# Side-chain swaps in a nanobody against a clan AA aspartic protease

An aspartate in one of the target's strands stood out at this site: in the starting model, three nanobody residues gathered around it, two of them hydrogen bonding to it through their backbones. The target was a clan AA aspartic protease from Methanomicrobia.

Target sequence: MIEGFVNDGLEPMVELELITEGETEKIFAVVDTGFNGHLCLAENQIDKMDLTYVGTDLFELGNGEVVENDVFSGRIIFDERECDVLTIISTSPDVLIGTSLLKTKTFLVDFVDRKVRIKDKEARQ

Starting nanobody: QVQLQESGGGLVQAGGSLRLSCAASGNIDSIILTGWYRQAPGKEREFVAGILGGGTFYADSVKGRFTISRDNAKNTVYLQMNSLKPEDTAVYYCAALDDDELRWYWGQGTQVTVSS

Modelled complex:
């Protein structure tokens, strides 16, 4: 289970660990349900993760233009588990977690208490 | 689980051609990327070519010489290697990323040797 918080901008925040050269670094990321990928790194975070180029993907912008964005493979610790993920790199200062990391989990946001929880669906045995 | 089986490697003279195959089996419905990587002795493994979403992608060192393709009916990804150079000598690995398990699966590799 991951516990996080809602920041002053009303964004759900969680911690994850980026892996580089066998070492880890903890960072905060915004959980963005509008992003369908695994991870979007900020440019200033790229040195904190061992990245391997794995291709390019096409994205459609809001104006209908199609742009090519480089895709990298890297490794994180998420919910106490080492995961192989795909990431893009953005000029935004925010690191994003997308819905592809959440597809087997429940994501709960309490805007009153400013709490976030991400956990596996409990089996009700 | 995903199983990947490479085939088609061998010895070829410079300027020759080879076609590698990667057959995928098992729980393949959640594979989001299939690609080819290579490792020469004493070097790190490097990306060669991949299929991600609807697009194909190549390392600069092979662009224009290598072509990656997929046969949907056979769940097989191919690497057509033309105009081979001695620098292309390596073990070639097929790899696939499973989006449900968030892990890479790798084949055992196939040797490609390009003699001058």
């Amino acid at each position: 289970m991951i516990e996080g918080f809602v920041n002053d901008g009303l964004e759900p925040m969680v911690e994850l660990e980026l892996i580089t050269e066998g070492e880890t670094e903890k960072i905060f990321a915004v959980v963005d349900t509008g992003f369908n990928g695994h991870l979007c790194l900020a440019e200033n975070q790229i040195d904190k993760m061992d990245l391997t180029y794995v291709g390019t993907d096409l994205f459609e912008l809001g104006n209908g233009e199609v742009v090519e964005n480089d895709v990298f493979s890297g490794r994180i610790i998420f919910d106490e588990r080492e995961c192989d993920v795909l990431t893009i790199i953005s000029t935004s200062p925010d690191v994003l977690i997308g819905t592809s990391l959440l597809k087997t989990k429940t994501f709960l946001v309490d805007f009153v208490d400013r709490k976030v929880r991400i956990k596996d669906k409990e089996a009700r045995q | 689980q995903v199983q990947l089986q490479e085939s088609g490697g061998g010895l070829v003279q410079a300027g020759g051609s080879l076609r590698l195959s990667c057959a995928a089996s098992g729980n393949i419905d959640s594979i989001i990327l299939t690609g080819w990587y290579r490792q020469a002795p004493g070097k790190e493994r490097e990306f060669v070519a991949g299929i991600l979403g609807g697009g194909t992608f190549y390392a600069d060192s092979v662009k224009g010489r290598f072509t990656i393709s997929r046969d949907n009916a056979k769940n097989t990804v191919y690497l057509q290697m033309n105009s081979l150079k001695p620098e292309d000598t390596a073990v070639y690995y097929c790899a696939a990323l499973d989006d449900d398990e968030l892990r890479w699966y790798w084949g055992q590799g196939t040797q490609v040797t390009v003699s001058s």

Numbering runs sequentially along each chain, not by an antibody scheme. That aspartate was target D84, and its partners were binder L97, L102 and W104, all in CDR3. Every structure and outcome here was computed, and none was measured in an experiment. Each mutant was compared with the parent sequence, meaning the best design up to that point.

## 1. W104L

With W104L in CDR3, computed binding went up, and the swap was carried forward. The tryptophan had rested against target V54, S73 and D84 and hydrogen bonded to S73. Leucine kept only the D84 contact and the backbone hydrogen bond to it, while binder L52 gained target G55. Perhaps the smaller side chain let the surfaces settle together.

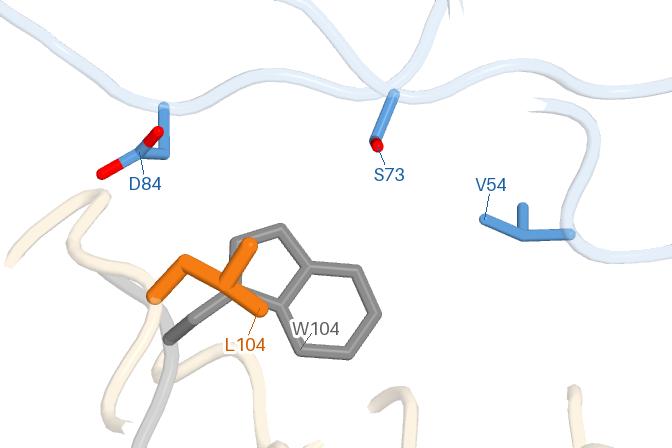
W104L, with the old side chain gray, the new one orange, and target V54, S73 and D84 blue. In every panel, a dashed line is a polar contact in that particular model; some don't hold up in repeat predictions, and the text doesn't count them.

## 2. L97R

The CDR3 swap L97R was computed to be strongly unfavorable. Leucine had lain against target D84 and L86, whereas the arginine mutant could not be placed reliably. Despite the nearby aspartate, this spot probably suited a hydrophobic group better than a long, charged one.

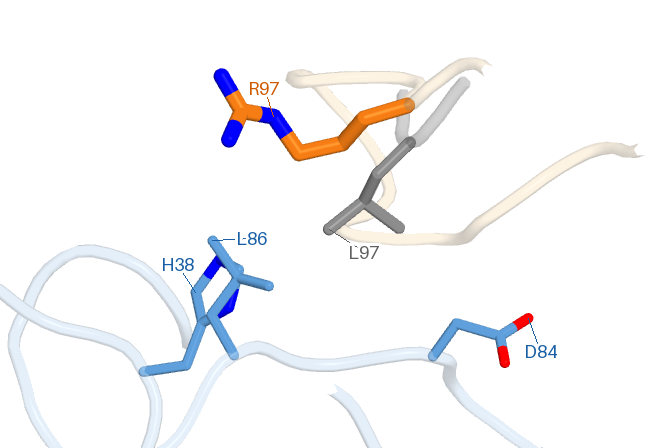
L97R laid onto the earlier design's pose, beside target H38, D84 and L86.

## 3. D99L

D99L, also in CDR3, sent computed binding sharply down. Aspartate had made a hydrogen bond to target H38 and a salt bridge to target K103. A leucine side chain can form neither, which may be why no dependable pose emerged.

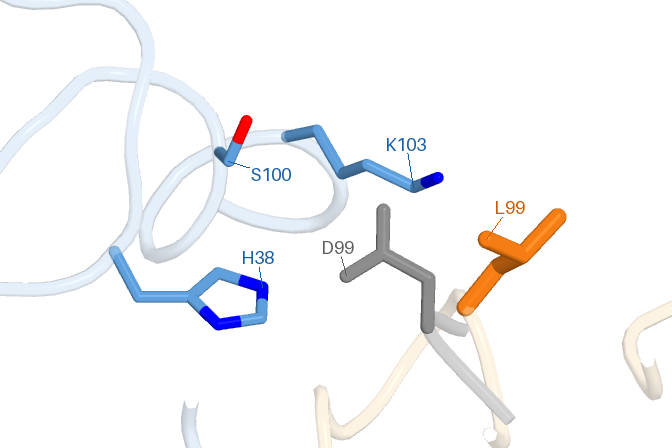
D99L superimposed on the earlier design's pose, with target H38, S100 and K103.

## 4. L97A

The L97A mutant was predicted to bind far more weakly, and its placement was uncertain. Alanine's methyl group presumably could not cover target D84 and L86 as leucine had, suggesting that this position needed bulk as well as hydrophobicity.

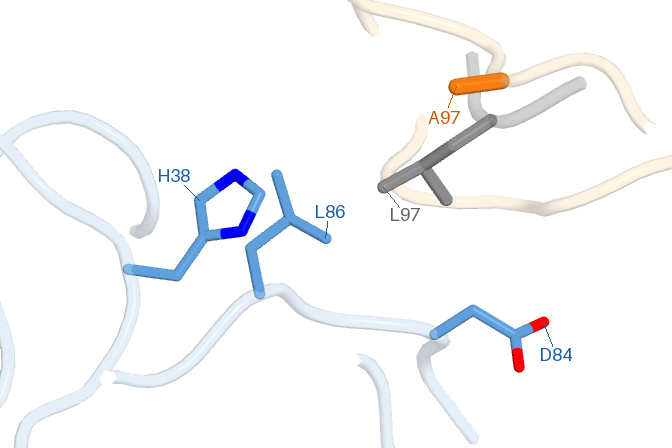
L97A overlaid on the earlier design's pose, near target H38, D84 and L86.

## 5. L104N

L104N was disfavored by the calculation. Asparagine retained the interactions with target D84 and restored a hydrogen bond to target S73, but binder I32 lost target L86 and binder L52 lost target G55. Both residues that bonded to S73 had fared worse than leucine, so that bond apparently mattered less than the surrounding fit.

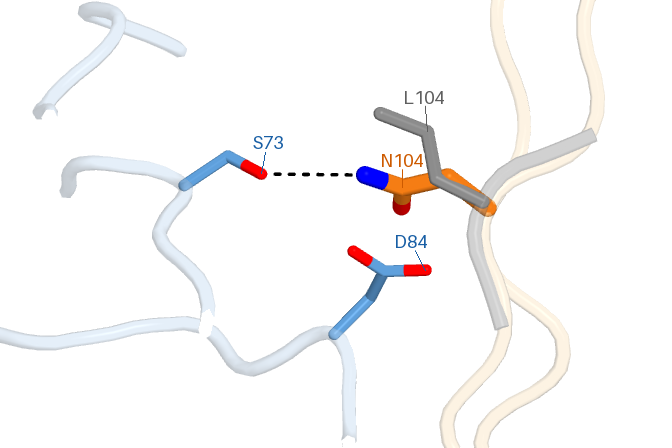
L104N with target S73 and D84.

## 6. R103L

R103L in CDR3 left computed binding about the same, so the parent sequence stayed. Arginine and leucine both only grazed target R81 and D84, which likely left little to gain or lose.

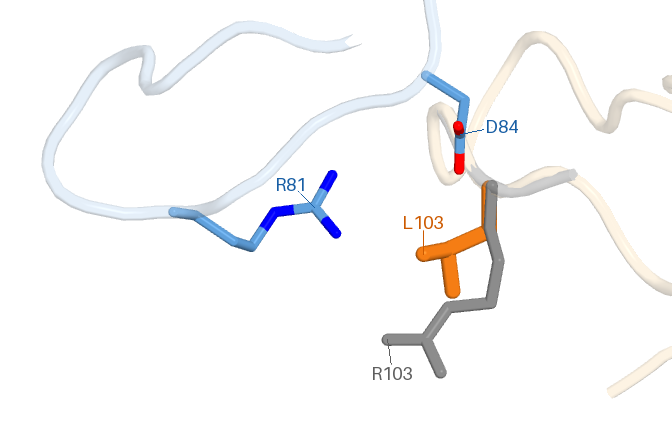
R103L beside target R81 and D84.

## 7. L102G

L102G was expected to hurt greatly. Leucine had nestled against target H38, C83 and L101 while its main chain hydrogen bonded to that of target D84. Glycine lost all of this, bonding through its backbone to target S73 in a shifted pose. New contacts formed, including binder Y37 with target Y53, but binder I32 left target L86, and binder L33 and F47 left target V54. The leucine seemed to hold CDR3 in register with the target strand.

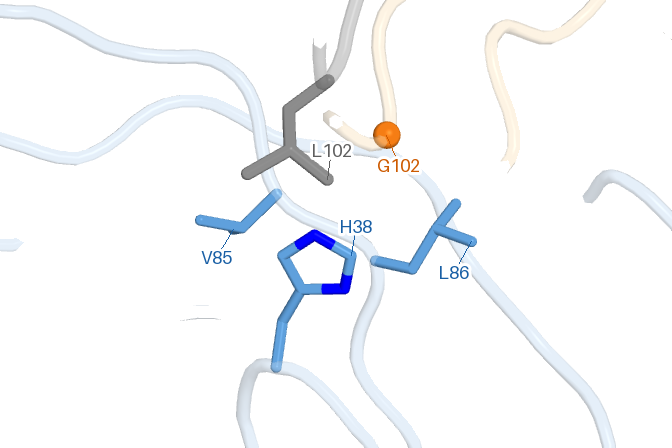
L102G with the old binder laid onto the new pose, showing target H38, V85 and L86.

## 8. D99T

Computed binding went down with D99T. Threonine lost the hydrogen bond to target H38 and merely brushed target K103. Binder D100 added packing against that lysine, while binder I32 lost target L86. Polarity alone appeared insufficient, perhaps because threonine's hydroxyl sits too close to the backbone.

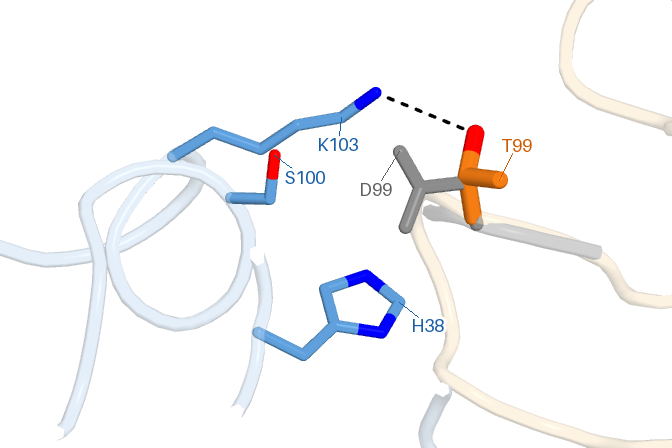
D99T near target H38, S100 and K103.

## 9. R103K

R103K was computed to be neutral and was not kept. Like the arginine, the binder's new lysine hardly reached target D84. Binder L52 lost its contact with target G55 at no evident cost.

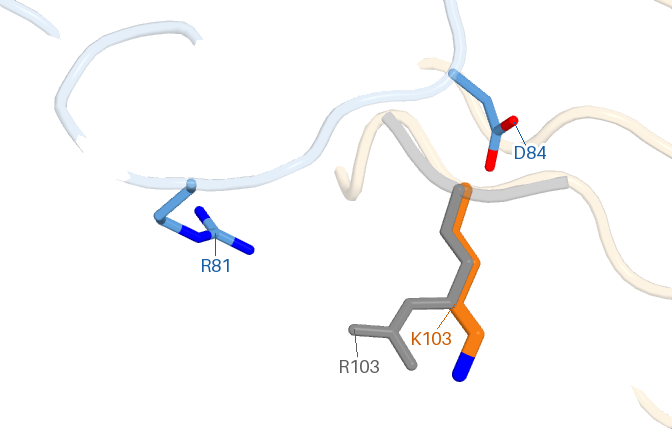
R103K with target R81 and D84.

## 10. D99E

The D99E mutant was predicted to bind more weakly. Glutamate preserved the salt bridge to target K103 but hydrogen bonded to target S100 instead of H38, and binder L52 lost target G55. With the charge unchanged, the likely problem was an extra methylene carrying the carboxylate away from the histidine.

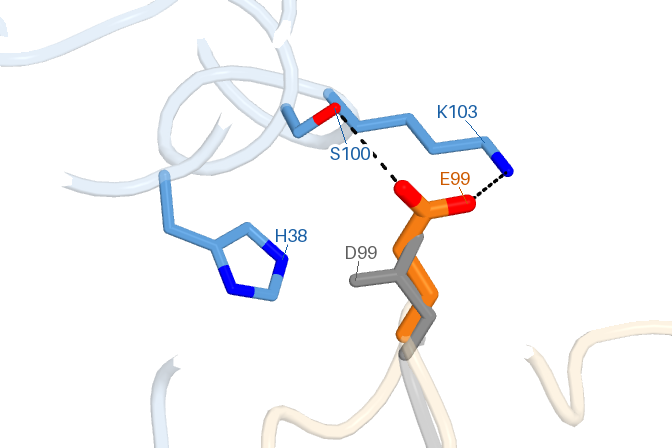
D99E alongside target H38, S100 and K103.

## 11. L52I

In CDR2, L52I was computed to be unfavorable. Leucine had spanned target V54, G55 and V71, whereas isoleucine reached only V71. The two are the same size, so branching nearer the backbone probably made a poorer match to this surface.

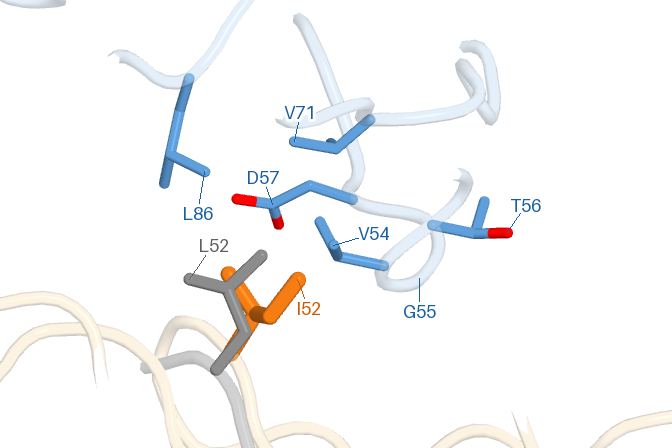
L52I among target V54, G55, T56, D57, V71 and L86.

## 12. D100L

D100L made little difference to computed binding and was set aside. This CDR3 aspartate had formed a salt bridge with target K103, while leucine only skimmed target T104. The bridge looked dispensable, possibly because binder D99 paired with the same lysine.

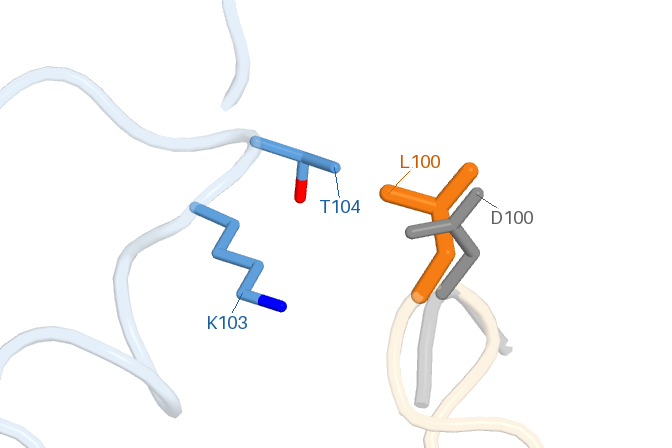
D100L beside target K103 and T104.

## 13. D100G

The D100G mutant was predicted to bind about as well as the parent sequence, which was retained. Glycine gave up the salt bridge to target K103 and made no lasting contact, further suggesting that this side chain contributed little.

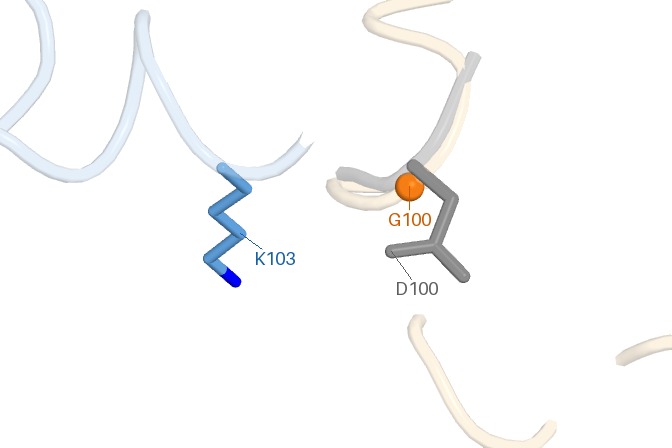
D100G with target K103.

## 14. D99N

Computed binding held steady with D99N, and the swap was not adopted. Asparagine lost the salt bridge to target K103 but kept the hydrogen bond to target H38, the reverse of glutamate. Together with leucine and threonine, this implied that an aspartate-sized polar group reaching H38 mattered more than negative charge.

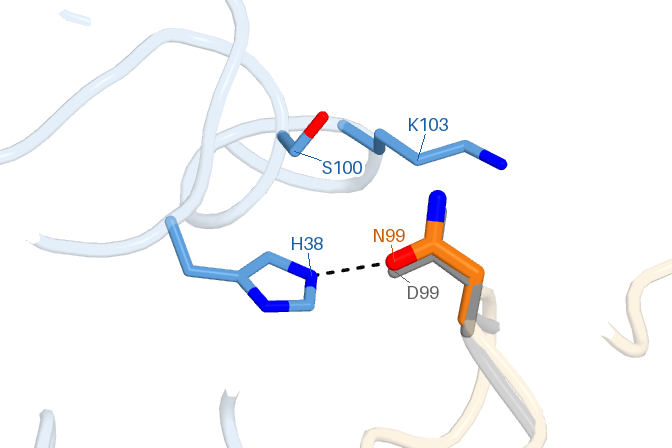
D99N next to target H38, S100 and K103.

## 15. L97F

L97F was favored by the calculation and joined W104L in the parent sequence. Phenylalanine kept leucine's contacts with target D84 and L86 and added target H38 and V85, its broad ring plausibly covering the strand more fully. Binder framework residue Y37 also gained a hydrogen bond to the backbone of target Y53. In exchange, binder I32, F47 and L102 lost target L86, V54 and L101, respectively.

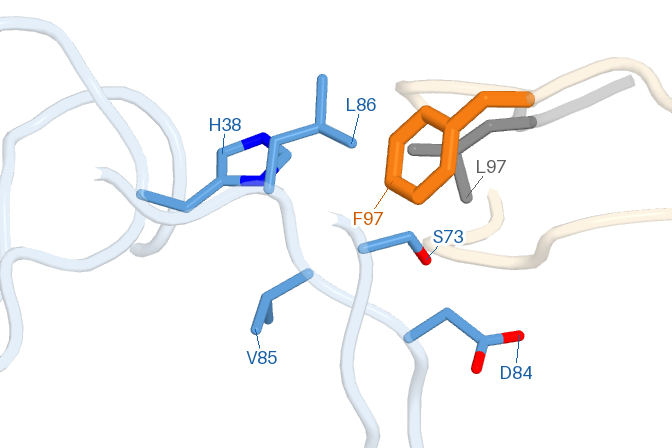
L97F with target H38, S73, D84, V85 and L86.

## 16. L102R

With L102R, computed binding went down. Arginine preserved the main-chain hydrogen bond to target D84 and the contact with target C83, but traded target H38 for L101. Binder L104 stopped packing against D84, although binder I32 regained target L86. Arginine's aliphatic stem may have partly imitated leucine, with its charged tip harder to accommodate.

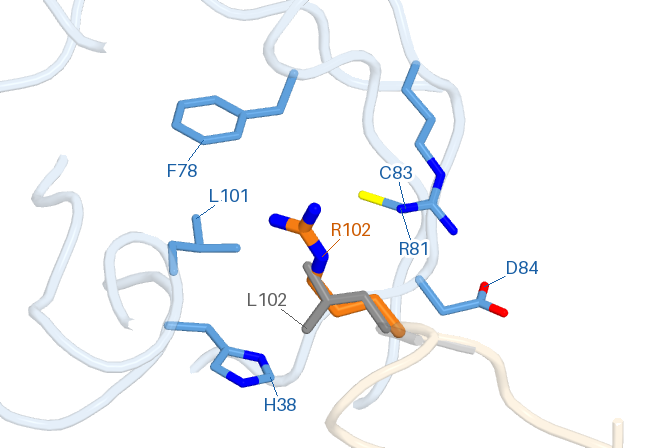
L102R amid target H38, F78, R81, C83, D84 and L101.

## 17. F97I

F97I was strongly disfavored by the calculation. Where the ring had covered target H38, D84, V85 and L86, isoleucine touched only L86. The contacts given up with L97F returned, evidently without compensating, and binder L52 lost target G55. Shape and reach seemed to count here, beyond simple hydrophobicity.

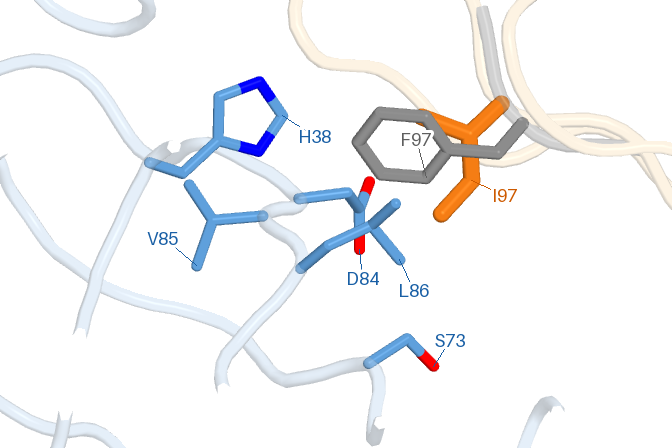
F97I near target H38, S73, D84, V85 and L86.

## 18. L33A

The CDR1 mutant L33A was predicted to bind more tightly and became the parent sequence. Leucine had leaned on target V54, whereas alanine made no persistent contact. Binder I32 regained target L86 and binder L104 reached target T52, while binder F97 lost target H38. Removing bulk may have let neighboring residues seat better, though the contacts alone did not explain the gain.

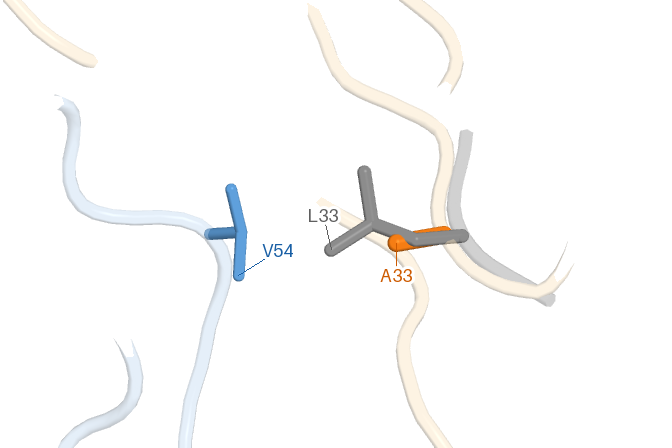
L33A beside target V54.

## The resulting design

The best design combined W104L, L97F and L33A. Its computed binding was far better than that of the starting nanobody, and its interface was predicted with confidence.

Final nanobody: QVQLQESGGGLVQAGGSLRLSCAASGNIDSIIATGWYRQAPGKEREFVAGILGGGTFYADSVKGRFTISRDNAKNTVYLQMNSLKPEDTAVYYCAAFDDDELRLYWGQGTQVTVSS

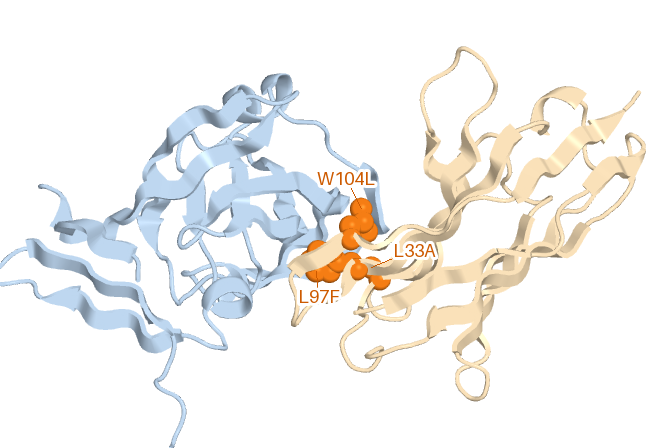
The whole final complex, with the target pale blue, the binder pale orange and the side chains that differ from the start as orange spheres.

## What this target wants from a binder

The predictions favored a CDR3 lying along target C83 to L86, held by backbone hydrogen bonds from binder 102 and 104 to target D84. Of the side chains tried, they preferred a broad aromatic phenylalanine at binder 97, leucine at 102 and 104, and aspartate or asparagine at 99 to hydrogen bond with target H38. Binder 100 and 103 tolerated each swap tested.

Outside CDR3, they favored leucine at binder 52, against target G55 and V71, and a small alanine at binder 33. Binder Y37, F47, F57 and W106 lined target T52 to T56, and binder I32 met target L86, but none of these was varied.

The calculation argued most strongly against a small, charged or beta-branched residue at binder 97, glycine at 102 and a hydrophobic residue at 99. It also disfavored threonine or glutamate at 99, arginine at 102, tryptophan or asparagine at 104, and isoleucine at 52. Overall, it appeared to reward well-shaped packing and a few well-placed hydrogen bonds more than any single salt bridge.